# Substitutions in a minibinder against a bacterial histidine phosphatase family protein

The target was a bacterial histidine phosphatase family protein.

Target sequence: MAAPTAKKIMIIRHAEKPDDKGKPYGVNADGEEDKESLTTLGWQRAGALVALFDPARGPLQSTELAKPDVLFAAVVAPHAKSERPTETITPLSERLAIALNVNGKYTKGQEADVAKAALASQGAVLICWQHEDIPAIAGNIPLSNGPVPQKWPDDRFDLVWVFDLQSATGQYGFSQVPQELLAGDRATVIS

Starting binder: MKKELEKLKKIFQQIIDDVKKGKKDSREASREFSEAVQKFLDENGDSPEVGIFIKKYMYELYKVL

Predicted structure:
Amino acid sequence: MAAPTAKKIMIIRHAEKPDDKGKPYGVNADGEEDKESLTTLGWQRAGALVALFDPARGPLQSTELAKPDVLFAAVVAPHAKSERPTETITPLSERLAIALNVNGKYTKGQEADVAKAALASQGAVLICWQHEDIPAIAGNIPLSNGPVPQKWPDDRFDLVWVFDLQSATGQYGFSQVPQELLAGDRATVIS
Amino acid sequence: MKKELEKLKKIFQQIIDDVKKGKKDSREASREFSEAVQKFLDENGDSPEVGIFIKKYMYELYKVL
Repeated sequence: MAAPTAKKIMIIRHAEKPDDKGKPYGVNADGEEDKESLTTLGWQRAGALVALFDPARGPLQSTELAKPDVLFAAVVAPHAKSERPTETITPLSERLAIALNVNGKYTKGQEADVAKAALASQGAVLICWQHEDIPAIAGNIPLSNGPVPQKWPDDRFDLVWVFDLQSATGQYGFSQVPQELLAGDRATVIS
Repeated sequence: MKKELEKLKKIFQQIIDDVKKGKKDSREASREFSEAVQKFLDENGDSPEVGIFIKKYMYELYKVL
């Protein structure tokens, strides 16, 4: 196993989505109603993530974060129709002029593969994924101070899981950063 | 609805202008934008048309954040 090269791996859940009744409306990139897309609140979060990761003015709001060099978003596939991971970090991809998934295209079910690709990437990596599978990605990252929480809660869209390379050991230190971007975001982390 | 959207547009344009002039930092702007959207949706409801409108200004905002 080659030593990890990513200095930092950051993982977020995709932004806000419609409930089971399709409400609030999802709106896709073409402006059409789509239950597999972000809600209005979700698009606000997607836009605000630009300020979180690459603010035009001032420092990053947390020293735990870094401007991403590599972006992964879970891709759409026949078994995983959600456009929301891609949509969530598309505004950031445009700001950074970094295409999504240059270092590999992975979908729901390929958590071990996206983790391996992230570990082999250079610099700071951001992964946007479905909440139920983020712990599986984290389980493939060698940790110095584990374990991570076993579940990412259904009602949290407003966290960043951060993994910092400890170059002496090849292991990553885990921390969490509340996004605190939208009204109603919480300052608390999960256990 | 058209009248309420014009009011929202003016709020968004003011936030964007304040960021450009250095009167607001990115954190202030993001929170104020989301507060204005939440208030609008609470008072007027949501629809795909409203979503498209808000998304347009979110894109304009992040170009200056």

All structures and effects on binding described here were computed, and none was tested experimentally.

## 1. R31->K/S47->N/Y62->H

We began with R31->K/S47->N/Y62->H, which was predicted to be neutral. In the binder's third helix, H62 kept tyrosine's contact with target P91, traded target G47 for V50, and added a backbone hydrogen bond to target R95. Binder K31 made a backbone hydrogen bond with target L181, while N47 only grazed the target. The starting design remained the baseline.

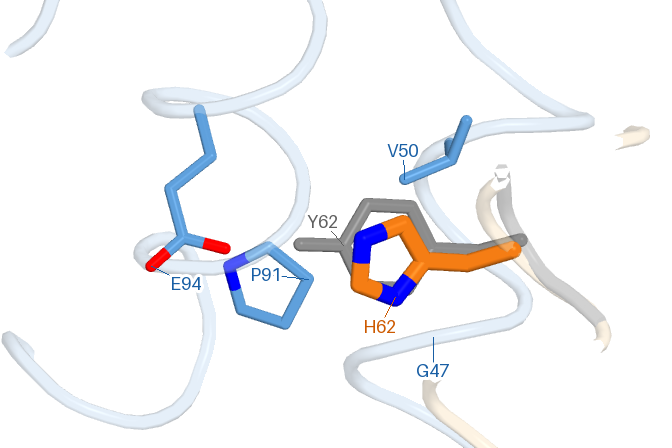
Y62->H near target G47, V50, P91 and E94, with the old side chain gray, the new one orange and target residues blue. In every panel, a dashed line is a polar contact in that particular model; some don't hold up in repeat predictions, and the text doesn't count them.

## 2. V64->E

V64->E came out far ahead in the prediction and became the baseline. At the end of helix 3, glutamate kept the backbone hydrogen bond to target R57 and added a salt bridge with it. A long, polar side chain may suit this spot better than valine, although contacts elsewhere shifted too, so the salt bridge need not be the cause.

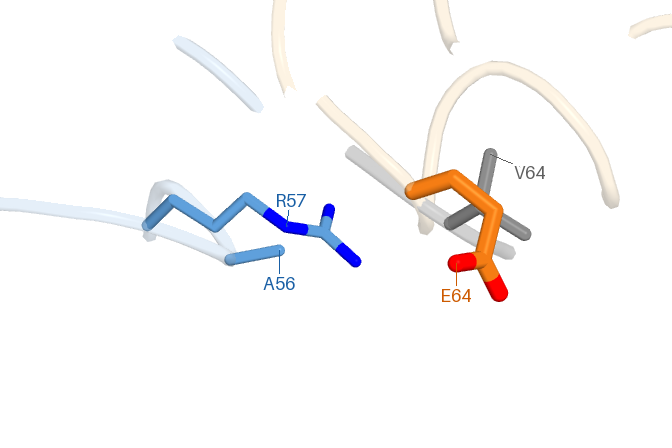
V64->E beside target A56 and R57.

## 3. Y62->Q

Y62->Q ranked lower and was dropped. In the baseline, the tyrosine lay against target Q44, G47 and A48, whereas glutamine packed only on target V50. Glycine and alanine leave a shallow patch on a helix, which a flat ring probably covers better than a flexible amide.

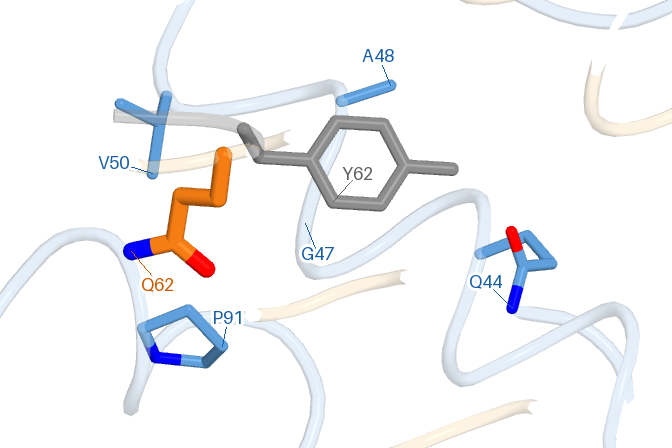
Y62->Q among target Q44, G47, A48, V50 and P91.

## 4. S26->I

S26->I was predicted to be beneficial, and it joined E64 in the baseline. This helix 2 position gave up a hydrogen bond to target Q61 for light contact with target A51, P55 and Q61. Binder Y59 and Y62 also gained packing on target V50 and A51, respectively. More nonpolar surface here may have helped, but isoleucine's own contacts were too faint to settle it.

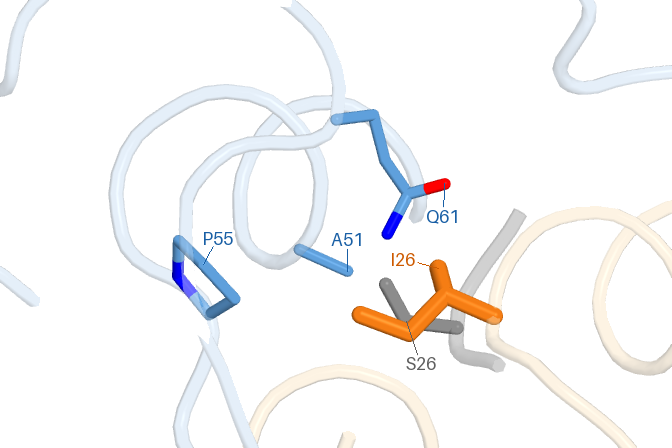
S26->I near target A51, P55 and Q61.

## 5. V37->K

With V37->K, the design fell far behind in the prediction and was not kept. Valine, on helix 2, had packed against target Q44; lysine merely brushed target T40, L41 and Q44. Binder S34 also lost its hold on target L182 and A183. A long, charged chain apparently fitted poorly where a compact hydrophobic one had sat.

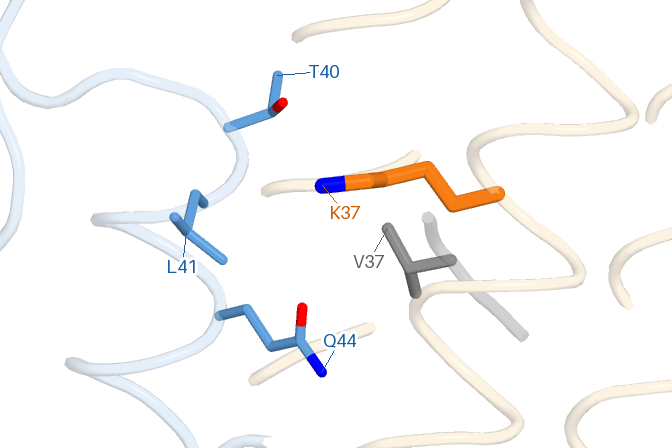
V37->K near target T40, L41 and Q44.

## 6. K20->A/V37->S/S47->E

The variant K20->A/V37->S/S47->E ranked far lower and was discarded. Alanine in helix 1 lost most of lysine's packing on target R57, S37 replaced packing on target Q44 with a hydrogen bond, and E47 found no stable partner. Losing valine again was suggestive, but we could not apportion the blame.

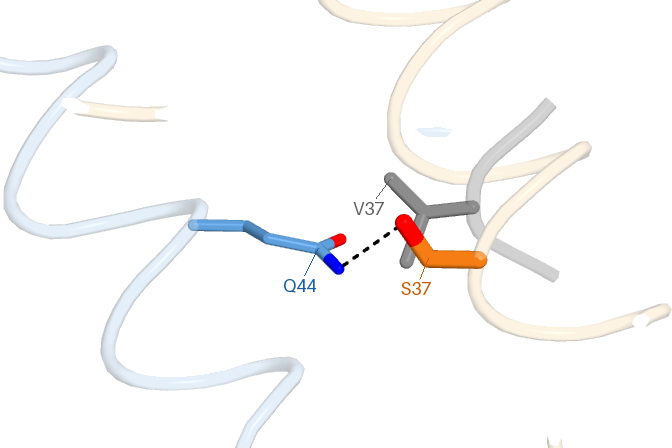
V37->S beside target Q44.

## 7. D46->W/I52->F/E64->D

D46->W/I52->F/E64->D was predicted to be strongly deleterious, so the baseline stood. In the loop before helix 3, W46 exchanged a hydrogen bond to target T40 for packing on target V27. Binder F52 covered target D30 as well as G31, while D64, like E64 in this baseline, only skimmed target A56 and R57. Binder S34 lost its contacts with target L182 and A183, perhaps because the larger rings displaced the binder.

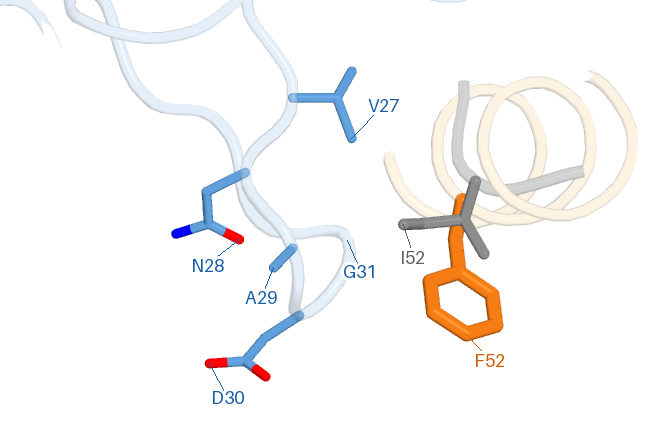
I52->F by the target loop from V27 to G31.

## 8. S34->Y/K55->F/M58->N

S34->Y/K55->F/M58->N came out far behind in the prediction and was set aside. On helix 2, Y34 reached target L41 but lost serine's hydrogen bond to the target A183 backbone. On helix 3, F55 kept target W43 but lost A29, and N58 added hydrogen bonds to the backbone of target W43 and Q44. Any of the three substitutions could have been costly.

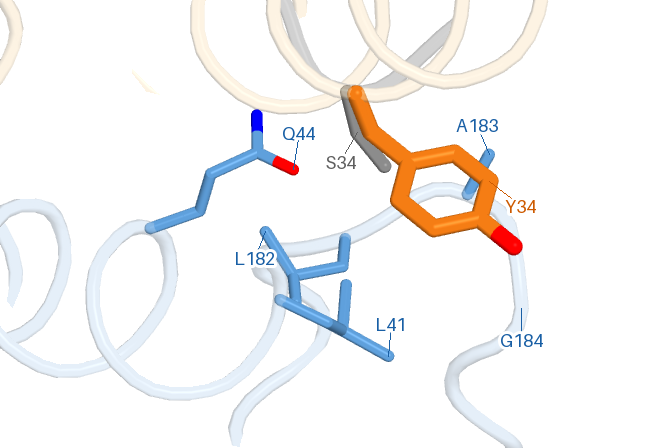
S34->Y near target L41, Q44, L182 and A183.

## 9. E64->K

Reversing the charge with E64->K left the ranking about the same, and glutamate stayed. Both side chains made only glancing contact with target A56 and R57. This argued against the salt bridge being essential, and suggested that a long, polar residue of either charge would serve.

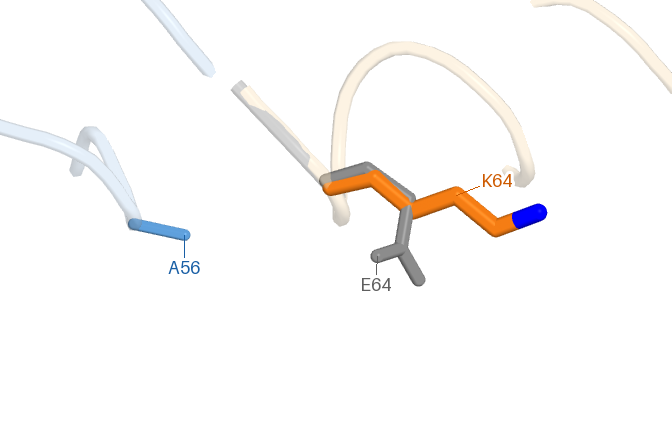
E64->K beside target A56.

## 10. M58->T

M58->T ranked lower and was not adopted. Threonine still packed on target Q44 and even added target G47, so the contacts did not explain the loss. Methionine's longer, nonpolar chain may fill the space better, and it generally favors a helix more than threonine does.

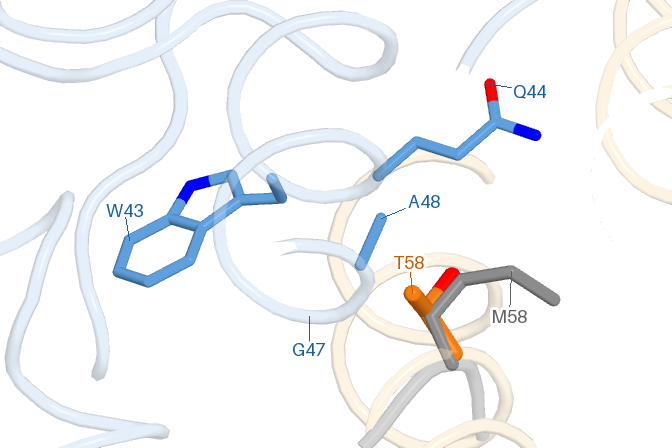
M58->T facing target W43, Q44, G47 and A48.

## 11. D46->Y

For D46->Y, the predicted effect was strongly deleterious, and aspartate was retained. Tyrosine packed on target V27 and T40 and hydrogen-bonded to the target G31 backbone, but aspartate's bond to target T40 disappeared. Binder I54 and Y62 also lost packing on target Q44 and A51, respectively. As with tryptophan, a bulky ring in this loop may have unsettled the wider interface.

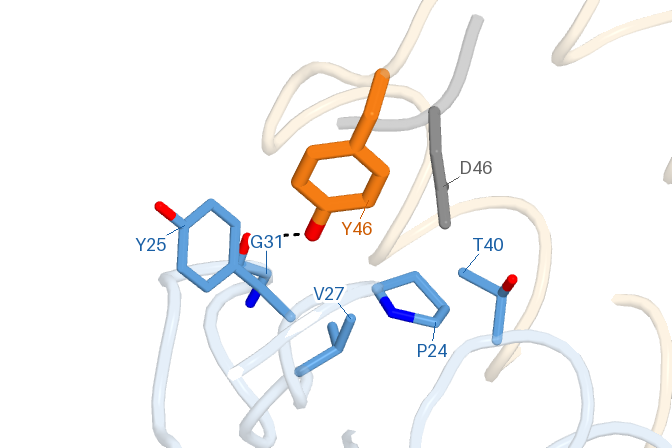
D46->Y near target Y25, V27, G31 and T40.

## 12. R31->Y

R31->Y ranked far lower, leaving the baseline unchanged. Arginine, on helix 2, had only grazed target L181 and A183, while tyrosine packed on target A183, so contacts offered little explanation. Since lysine had been tolerated in the first variant, positive charge may matter here, possibly because target E180 is near in the chain.

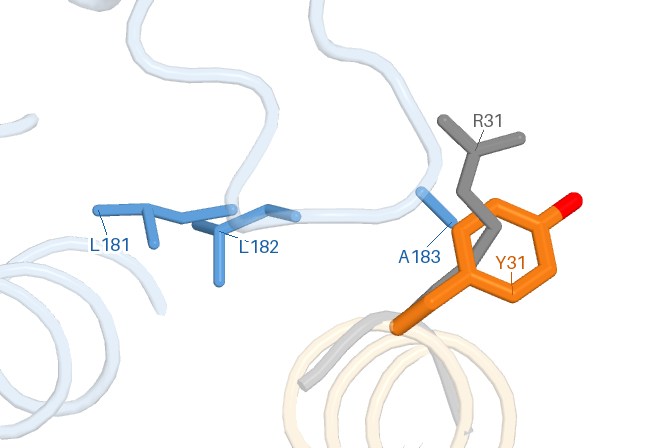
R31->Y beside target L181, L182 and A183.

## 13. S47->K

S47->K was predicted to be neutral and was not carried forward. This loop position went from faint contact with target Y25 to a backbone hydrogen bond with it. The lysine side chain probably stayed in solvent and contributed little.

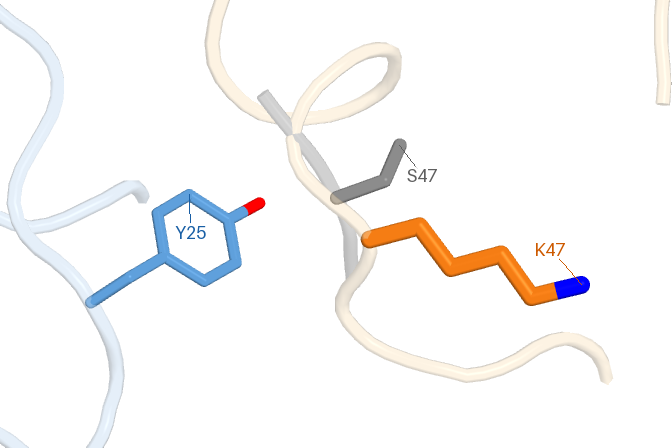
S47->K beside target Y25.

## 14. K55->M

In the prediction, K55->M came out behind, so lysine stayed. Both residues packed on target A29 and W43, leaving the difference unexplained by contacts. Lysine's charge may complement the target's acidic loop around D30, or interact favorably with the ring of target W43.

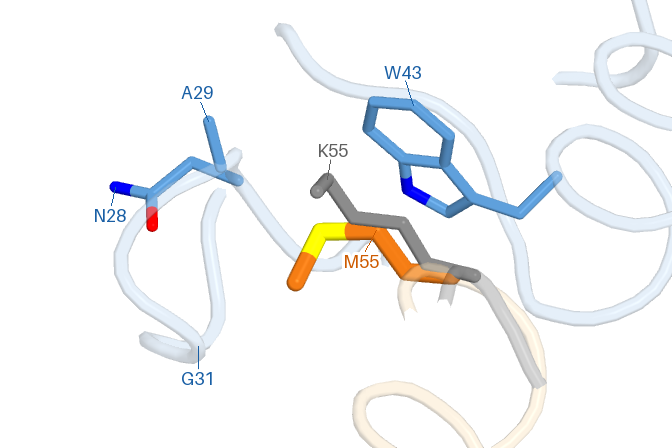
K55->M near target N28, A29, G31 and W43.

## 15. S47->F

The substitution S47->F ranked lower and was dropped. Serine's light touch on target Y25 vanished, and phenylalanine made no lasting contact of its own. An exposed hydrophobic ring presumably suited this loop less well than a polar side chain.

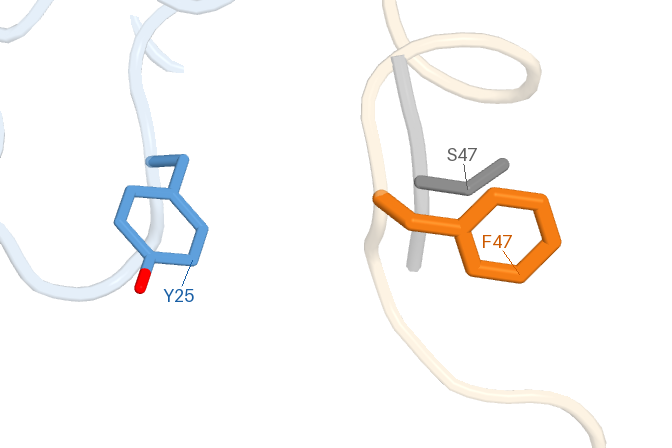
S47->F near target Y25.

## 16. M58->K

M58->K was predicted to be strongly deleterious and was rejected. Lysine packed on target W43 instead of Q44, and binder I54 lost target Q44 too. Together with the threonine and asparagine variants, this suggested that the site preferred a long, nonpolar chain and tolerated charge poorly.

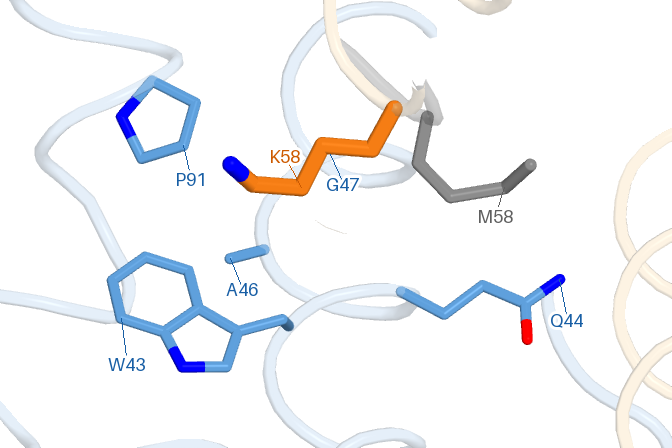
M58->K among target W43, Q44, G47 and P91.

## 17. I26->R/V50->L/I52->L

I26->R/V50->L/I52->L came out ahead in the prediction and became the baseline. Where isoleucine had made only light contact, R26 packed on target A51 and P55 and hydrogen-bonded to the backbone of target R57 and P59. Arginine suits such a loop, offering a greasy stem and a tip that can reach backbone carbonyls. On helix 3, L50 packed more fully on target T40, and L52 kept contact with target G31. Binder D46 switched its hydrogen bond from target T40 to the target Y25 backbone. No single substitution could be credited.

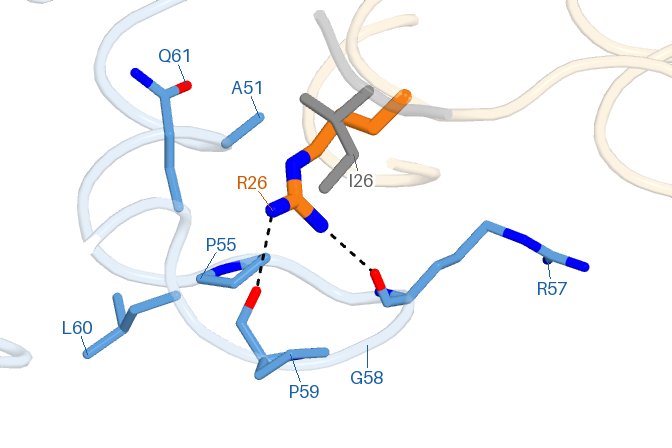
I26->R near target A51, P55, R57 and P59.

## What the predictions favor

The best design overall carried S26->R/V50->L/I52->L/V64->E relative to the start. It ranked far higher than the starting binder, and its interface was modeled with confidence.

Final binder: MKKELEKLKKIFQQIIDDVKKGKKDRREASREFSEAVQKFLDENGDSPELGLFIKKYMYELYKEL

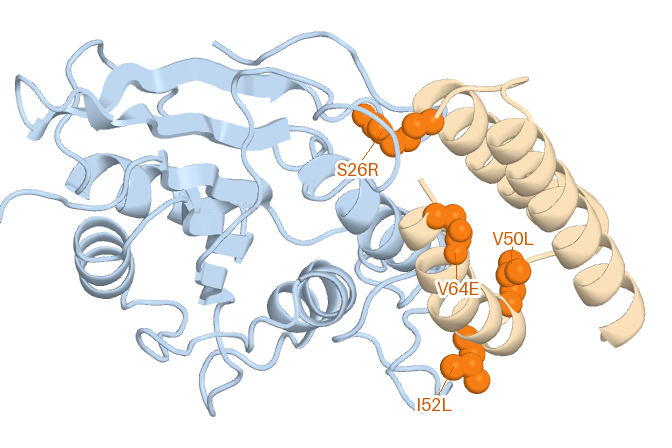
The final complex, with the target pale blue, the binder pale orange and side chains that differ from the start as orange spheres.

The predictions favored a largely nonpolar face against the target helix from T40 to A51. On the binder, that meant compact V37, long M58 and aromatic Y62, accompanied in the final model by L50, I54 and Y59. Binder K55, over target A29 and W43, did better than an uncharged replacement.

Around that core, the favored design used polar residues to reach target backbone: binder R26 to target R57 and P59, S34 to target A183, and D46 to target Y25. The support for R26 and S34 came only from combined substitutions. Binder position 31 appeared to prefer a positive residue, 47 accepted serine or lysine, and 64 accepted a long side chain of either charge.

The predictions disfavored lysine at binder positions 37 and 58, smaller polar residues at 58, glutamine at 62, and aromatic rings at 31, 46 and 47. Extra contacts alone were a poor guide, since several variants gained them and still ranked lower.